The target was an autophagy-related protein from pineapple (Ananas comosus): MRQMLPFKEEFTFEERLQESKDILAKYPDRVPVVVERFSRTDLPEMEKRKFLVPCDMTVGQFIHILRSRLHLPSGKALFIFIQDTLPQTASIMDSMYQQYKDEDGFLYMCYSSEKTFG

The starting design was a 71-residue minibinder: NQKKKFLKLIKKYLKRIKNASSEDRKSFEKFIKKLLKEVKKYPDDEELYSKFIRYLEAFYEIVFDDDELLQ

Computed backbone of the complex, before any changes:
Amino acid sequence: MRQMLPFKEEFTFEERLQESKDILAKYPDRVPVVVERFSRTDLPEMEKRKFLVPCDMTVGQFIHILRSRLHLPSGKALFIFIQDTLPQTASIMDSMYQQYKDEDGFLYMCYSSEKTFG
Amino acid sequence: NQKKKFLKLIKKYLKRIKNASSEDRKSFEKFIKKLLKEVKKYPDDEELYSKFIRYLEAFYEIVFDDDELLQ
């Protein structure tokens, strides 16, 4: 099977925690983010899932960059979810990180072409 | 001083991506153009240049998969 395992299934909690600590120590102006494809979307998968995002970047700006990585045409929808919630695009990435970060120190995001989770 | 770093970084990255796809190069150039338009409004704002240096680094790392900056 060519399925990528979820990041939390591929790496142990201890591995993820140590890595996020190392990242935050080395890059204090960045937040560590894991971005994964929603399993029922028609969007392409990204082989790279781990990103260091500037703390003061907006969610909308990060989505714009992700669209560029995914080579999405201008009419193709891209929605980013944090814990089944659509964050406002004006929200600051550091605010999302502090509010929603996992116990392993990563912020988890999921992307889909549809606004509904299901 | 951060202005000099910002402009130098733009030139460095544009050199690095000369062989990237036309689509990726144009996407990066459009992003750079937006940043340049904003710094024109506030040409002496050192914090704005510092912010945009980080934005350039993030775009490059995310779109072009350069792990050099993530180590």
């Amino acid at each position: 099977m060519r399925q990528m395992l979820p990041f939390k299934e591929e790496f142990t909690f201890e591995e993820r925690l140590q890595e996020s600590k190392d990242i935050l120590a080395k890059y204090p102006d960045r937040v560590p983010v894991v971005v994964e494809r929603f399993s029922r979307t028609d969007l392409p998968e990204m082989e790279k899932r781990k990103f260091l995002v500037p703390c003061d970047m907006t969610v909308g700006q990060f989505i714009h960059i992700l669209r560029s990585r995914l080579h999405l045409p201008s009419g193709k929808a891209l929605f980013i979810f944090i814990q089944d919630t659509l964050p406002q695009t004006a929200s600051i990435m550091d605010s999302m990180y502090q509010q929603y970060k996992d116990e392993d120190g990563f912020l988890y995001m999921c992307y889909s072409s549809e606004k509904t989770f299901g | 001083n951060q202005k000099k770093k910002f402009l130098k970084l733009i030139k460095k990255y544009l050199k690095r991506i000369k062989n990237a796809s036309s689509e990726d190069r144009k996407s990066f150039e459009k992003f750079i153009k937006k940043l340049l338009k904003e710094v024109k409004k506030y040409p002496d704002d050192e914090e704005l240049y510092s912010k945009f240096i980080r934005y350039l680094e993030a775009f490059y790392e995310i779109v072009f998969d350069d792990d050099e900056l993530l180590q």

The site combined a nonpolar patch (target F51, L52, P54, M57, F62 and I65) with a polar rim that included D29, R30, D56, S68, R69 and H71. The binder's third helix lay across the patch, its second helix met target I65, S68 and H71, and its C-terminal tail reached target Y27 and L52. All structures and effects on binding described here were computed predictions, not measurements.

## Trial 1: F59L

The change F59L, in the binder's third helix, made predicted binding far weaker. F59 had rested against target I65 and S68, and with leucine the binder could not be placed reliably. Leucine kept the nonpolar character, so the size or flat shape of the ring probably mattered. The starting design remained the incumbent, the best design so far.

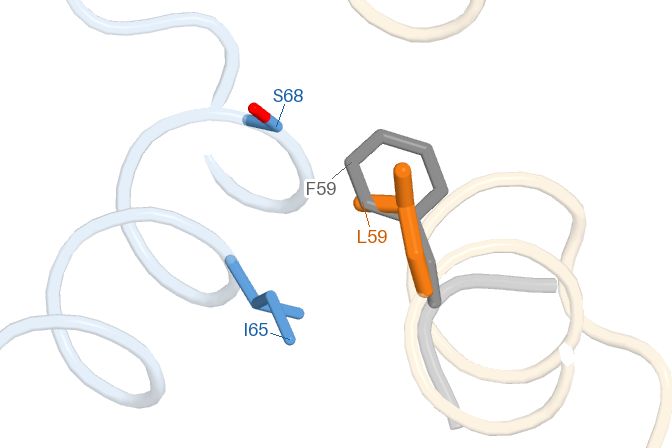
Binder change F59L beside target I65 and S68, with the old side chain gray, the new one orange and target residues blue. Throughout, dashed lines are the polar contacts of just the one model drawn; the text goes by what most predictions agree on, which may be fewer bonds.

## Trial 2: D24Q, I62L and V63Q

Together, D24Q, I62L and V63Q gave much weaker predicted binding and were discarded. In the second helix, D24 had hydrogen-bonded to target H71. In the third, I62 had nestled among target F51, F62, I65 and R69, while V63 touched target S68 and R69. The variant had no dependable pose. Reshaping one nonpolar contact and making its neighbor polar may have spoiled the fit, but no single change could be blamed.

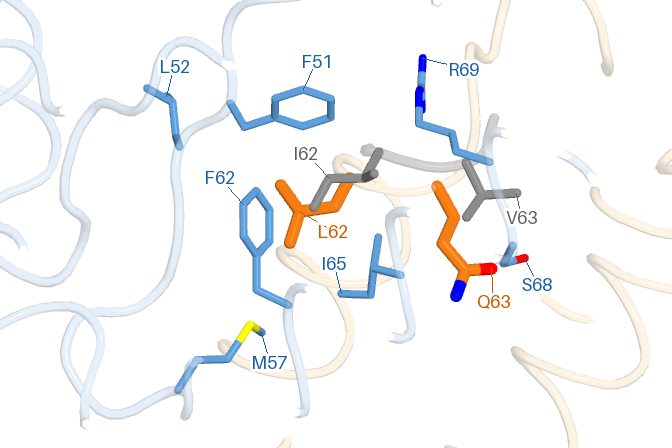
Binder changes I62L and V63Q, with target residues including F51, F62, I65, S68 and R69.

## Trial 3: E61Q

Predicted binding became stronger with E61Q, in the third helix. The glutamate had formed a salt bridge with target R30. Glutamine gave this up, kept the backbone hydrogen bond to target K48, and both touched target L52 and hydrogen-bonded to its backbone. An amide can donate a hydrogen bond where a carboxylate cannot, which may have suited this target strand. The variant became the incumbent.

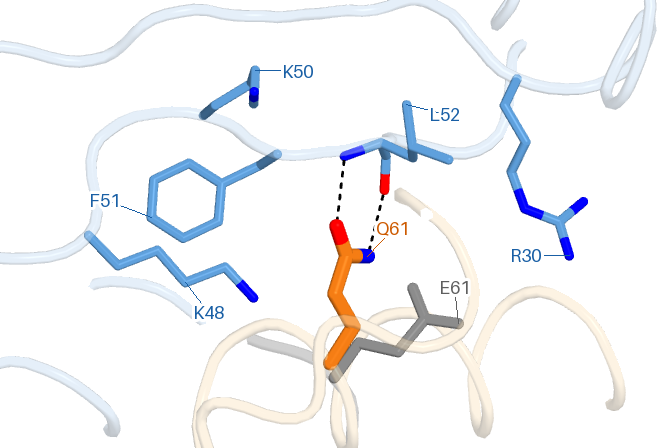
Binder change E61Q near target R30, K48 and L52.

## Trial 4: F59Y and V63F

Pairing F59Y with V63F weakened predicted binding, and neither was kept. Y59 still met target I65 but lost S68, while F63 reached the same target residues as valine had. Binder S27 also lost its hydrogen bond to target S68. The added bulk may have crowded this target helix, although the two changes were not separated.

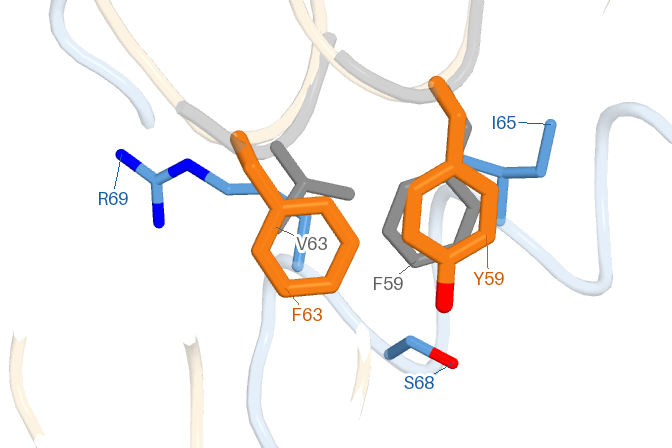
Binder changes F59Y and V63F against target I65, S68 and R69.

## Trial 5: Y55H and L69Y

With Y55H in the third helix and L69Y in the tail, predicted binding was stronger. H55 preserved the packing against target P54 and M57 and hydrogen-bonded to target D56 and Q61. Whereas L69 had lain against target Y27, Y69 settled on target F51 and L52, with hydrogen bonds to R30 and the L52 backbone. Binder S27 and K30 also gained contact with target H64. Both new rings combined packing with hydrogen bonding, so either could have contributed, and both were carried forward.

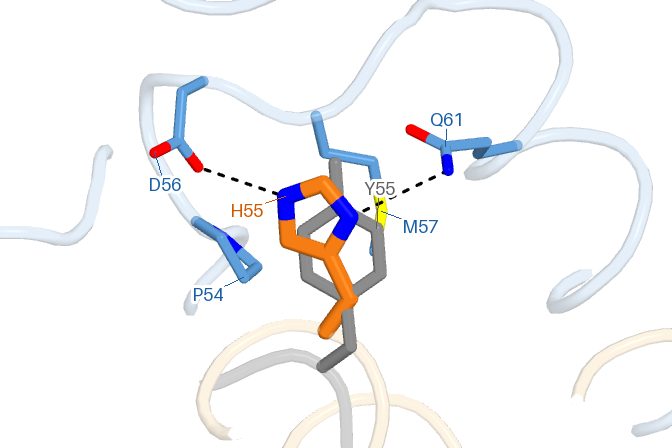
Binder change Y55H among target P54, D56, M57 and Q61.

## Trial 6: L35K and R54Q

The changes L35K and R54Q left predicted binding about the same. Position 35, in the second helix, only grazed target Q61 with either side chain. In the third helix, R54 had touched target D29 and formed a salt bridge with D56, whereas Q54 hydrogen-bonded to D29. The new bond may have offset the lost bridge. The incumbent was retained.

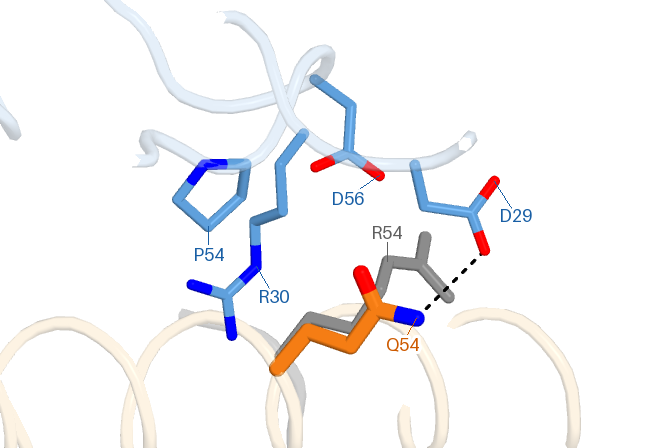
Binder change R54Q with target D29, R30, P54 and D56.

## Trial 7: D24N, R54Y and E57D

Weaker predicted binding followed D24N, R54Y and E57D, so they were dropped. N24 lost the hydrogen bond to target H71, and Y54 lost the salt bridge to target D56. E57 had by now only brushed target R30, and the shorter aspartate made no lasting contact. Unlike glutamine in trial 6, these side chains supplied no replacement hydrogen bond, which may explain the difference.

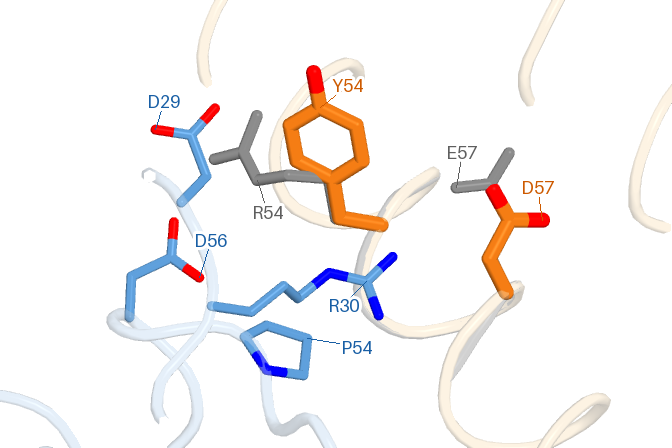
Binder changes R54Y and E57D near target D29, R30, P54 and D56.

## Trial 8: F31Y, E57F and D66Q

The combination of F31Y, E57F and D66Q was predicted to bind more weakly than the incumbent. In the second helix, F31 had packed against target Q61, H64 and I65, but tyrosine kept only H64, perhaps because its hydroxyl fitted poorly. F57 scarcely reached target R30, and Q66 in the tail lost a salt bridge to target R69. Lost packing and lost charge pairing were both plausible causes, and the set was rejected.

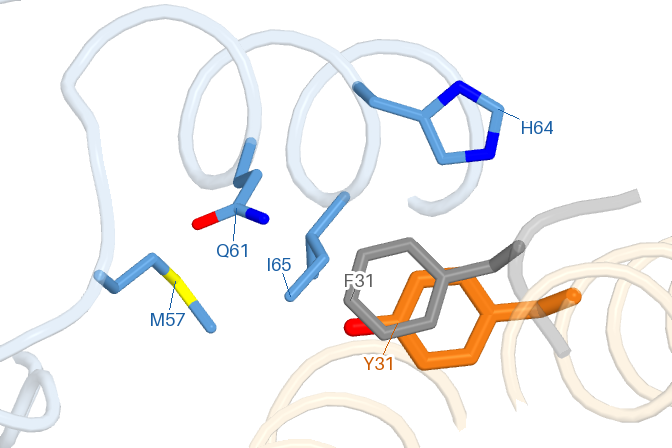
Binder change F31Y beside target M57, Q61, H64 and I65.

## Trial 9: F59R

Predicted binding was far weaker with F59R, and the incumbent stood. The phenyl ring had lain on target I65 and S68, whereas the arginine variant had no reliable placement. A flexible, charged side chain was probably a poor cover for the nonpolar I65.

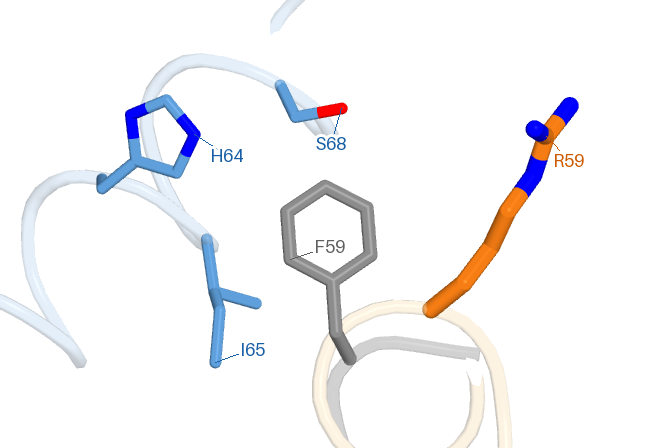
Binder change F59R with target H64, I65 and S68.

## Trial 10: F59E

The opposite charge, F59E, also left predicted binding far weaker. E59 still touched target I65 but not S68, and binder S27 and K30 lost their contacts with target H64. Since leucine, arginine and glutamate had each been very costly, the position appeared to need an aromatic ring. F59 stayed.

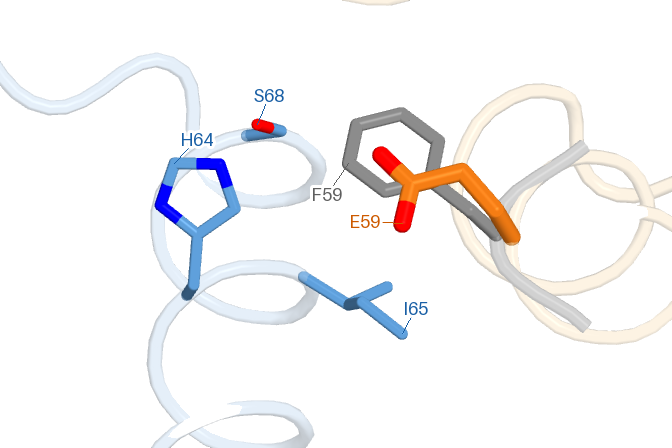
Binder change F59E with target H64, I65 and S68.

## Trial 11: H55Y and V63H

Combining the reversion H55Y with V63H greatly weakened predicted binding. Y55 bonded to the backbone of target D56 but lacked histidine's packing on target P54 and hydrogen bond to target Q61. H63 touched target S68 as valine had, while binder S27 and K30 lost hold of target H64. Larger side chains on the third helix may have displaced the second. Neither change was kept.

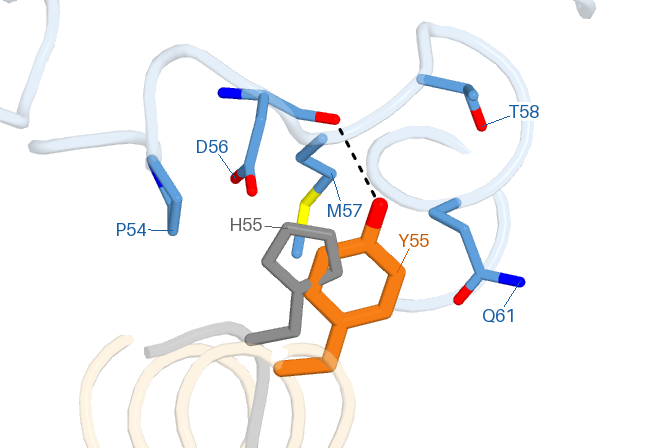
Binder change H55Y near target P54, D56, M57 and Q61.

## Trial 12: D24Q, D67N and L70P

The changes D24Q, D67N and L70P produced stronger predicted binding and a new incumbent. The longer Q24 kept a hydrogen bond to target H71, packed against it and reached the backbone of target S68. In the tail, N67 gained a backbone hydrogen bond to target K48, where aspartate had made no stable contact. L70 had touched target K50, whereas P70 lay against target Y27, R30 and L52 and made a backbone hydrogen bond to Y27.

Binder Y69 shifted too, now packing on target I23, Y27 and L52 and hydrogen-bonding to target E19 and K50. Proline restricts the backbone and may have steadied this arrangement, but the gain belonged to the whole set. D24Q had also been in trial 2, a reminder that a rejected combination does not condemn each member.

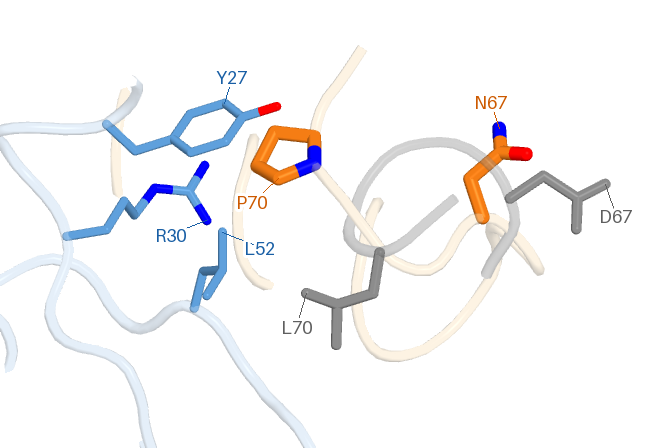
Binder changes L70P and D67N with target Y27, R30 and L52, the old binder laid onto the new pose.

## Trial 13: A58E

On its own, A58E in the third helix weakened predicted binding. Alanine had sat against target P54. Glutamate kept that contact, touched target M57 and formed a salt bridge with target R30, while binder R54 lost contact with target D29. The added contacts did not explain the result; possibly the cost of partly burying a charge outweighed them. Alanine was retained.

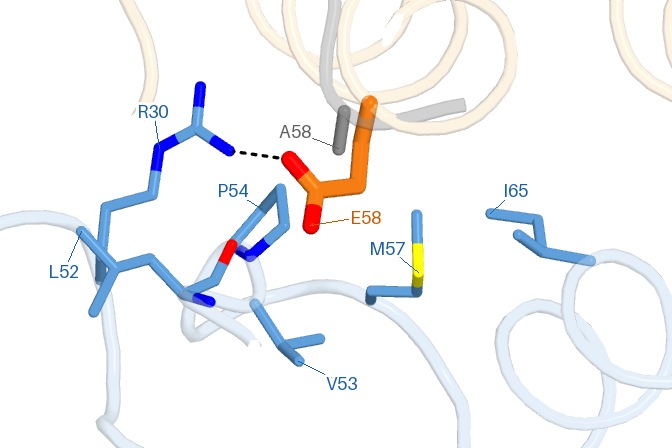
Binder change A58E among target residues including R30, P54 and M57.

## Trial 14: I62M

Predicted binding was weaker after I62M, which was set aside. Methionine kept isoleucine's contacts with target F51, I65 and R69 and added target F62. Elsewhere, hydrogen bonds from binder Q24 to target H71 and from binder H55 to target Q61 disappeared. The compact, branched isoleucine may have seated the helix better than the longer, more flexible methionine.

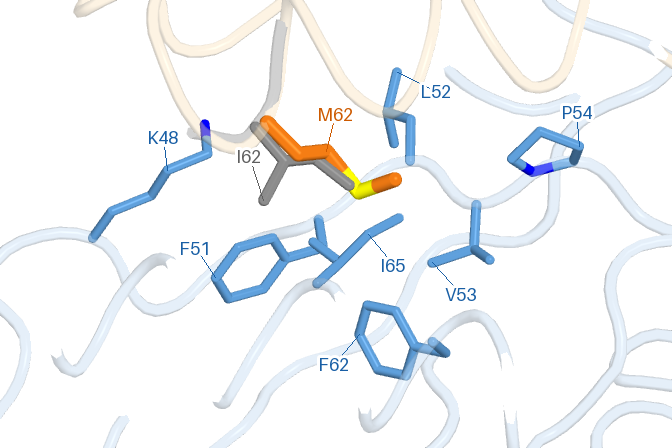
Binder change I62M among target residues including F51, F62 and I65.

## Trial 15: S21D, F31Y and Y69V

A variant carrying S21D, F31Y and Y69V had weaker predicted binding and did not replace the incumbent. D21, in the loop before the second helix, made firmer contact with target H71 than serine had. However, Y31 only skimmed target M57 and H64, and the small V69 kept none of tyrosine's packing or hydrogen bonds. Either loss of aromatic contact could have been responsible.

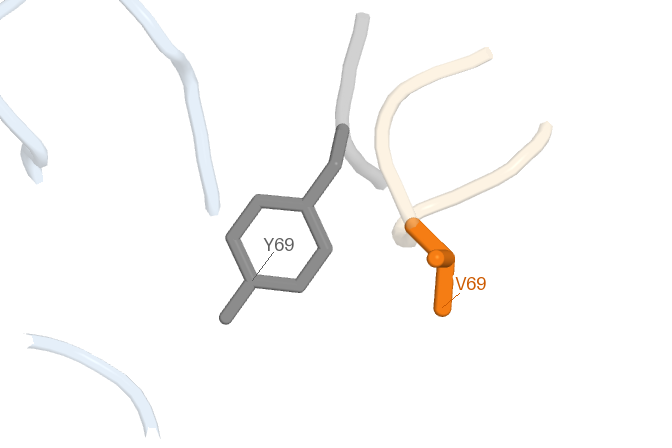
Binder change Y69V, with the old binder laid onto the new pose and no target residue close enough to draw.

## Trial 16: H55Y and E57W

Together, H55Y and E57W made predicted binding much weaker, and both were discarded. W57 packed on target R30 and L52, where glutamate had hardly touched R30. Y55 again lacked the hydrogen bond to target Q61, and binder S27 lost its bonds to target H64. Both returns to tyrosine had accompanied large losses, which suggested a preference for histidine, although H55Y was never tested alone.

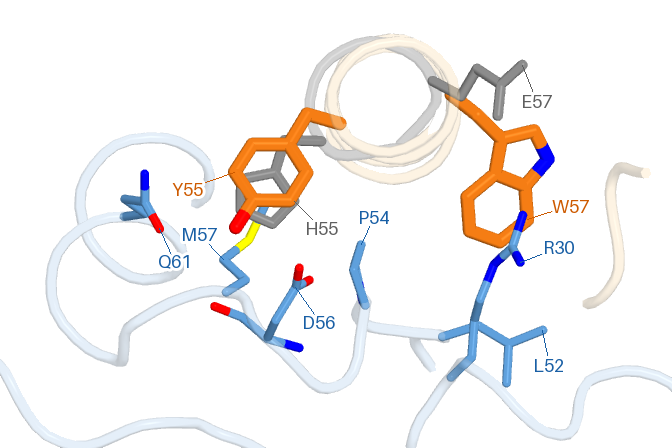
Binder changes H55Y and E57W with target R30, L52, P54, D56, M57 and Q61.

## The resulting design

The best design came from trial 12 and carried D24Q, Y55H, E61Q, D67N, L69Y and L70P. Its interface was modelled with confidence, and its predicted binding was far stronger than that of the starting design.

Its sequence was: NQKKKFLKLIKKYLKRIKNASSEQRKSFEKFIKKLLKEVKKYPDDEELYSKFIRHLEAFYQIVFDDNEYPQ

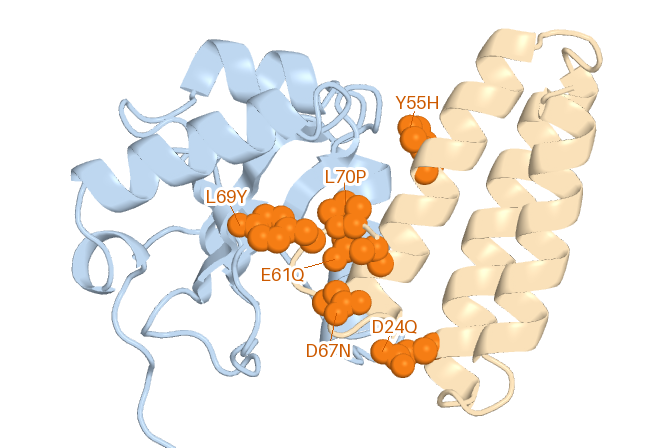
The whole final complex, with the target pale blue, the binder pale orange and side chains that differ from the start as orange spheres.

The predictions favored a closely fitted nonpolar core on the binder's third helix: phenylalanine at 59 against target I65, isoleucine at 62 against target F51 and I65, and a small alanine at 58 against target P54. They also favored glutamine over glutamate at binder position 61. Single changes supported each of these preferences.

Combined changes gave less direct support to binder H55 beside target D56 and Q61, binder F31 against target H64 and I65, and binder Q24 at target H71. The same held for a tail with N67 at target K48 and with Y69 and P70 over target Y27 and L52. The predictions disfavored glutamate at 58, either charge or leucine at 59, and methionine at 62, as well as combinations that put tyrosine at 31 or 55 or a larger side chain at 63. Extra contacts were not enough when they came at the expense of the existing fit.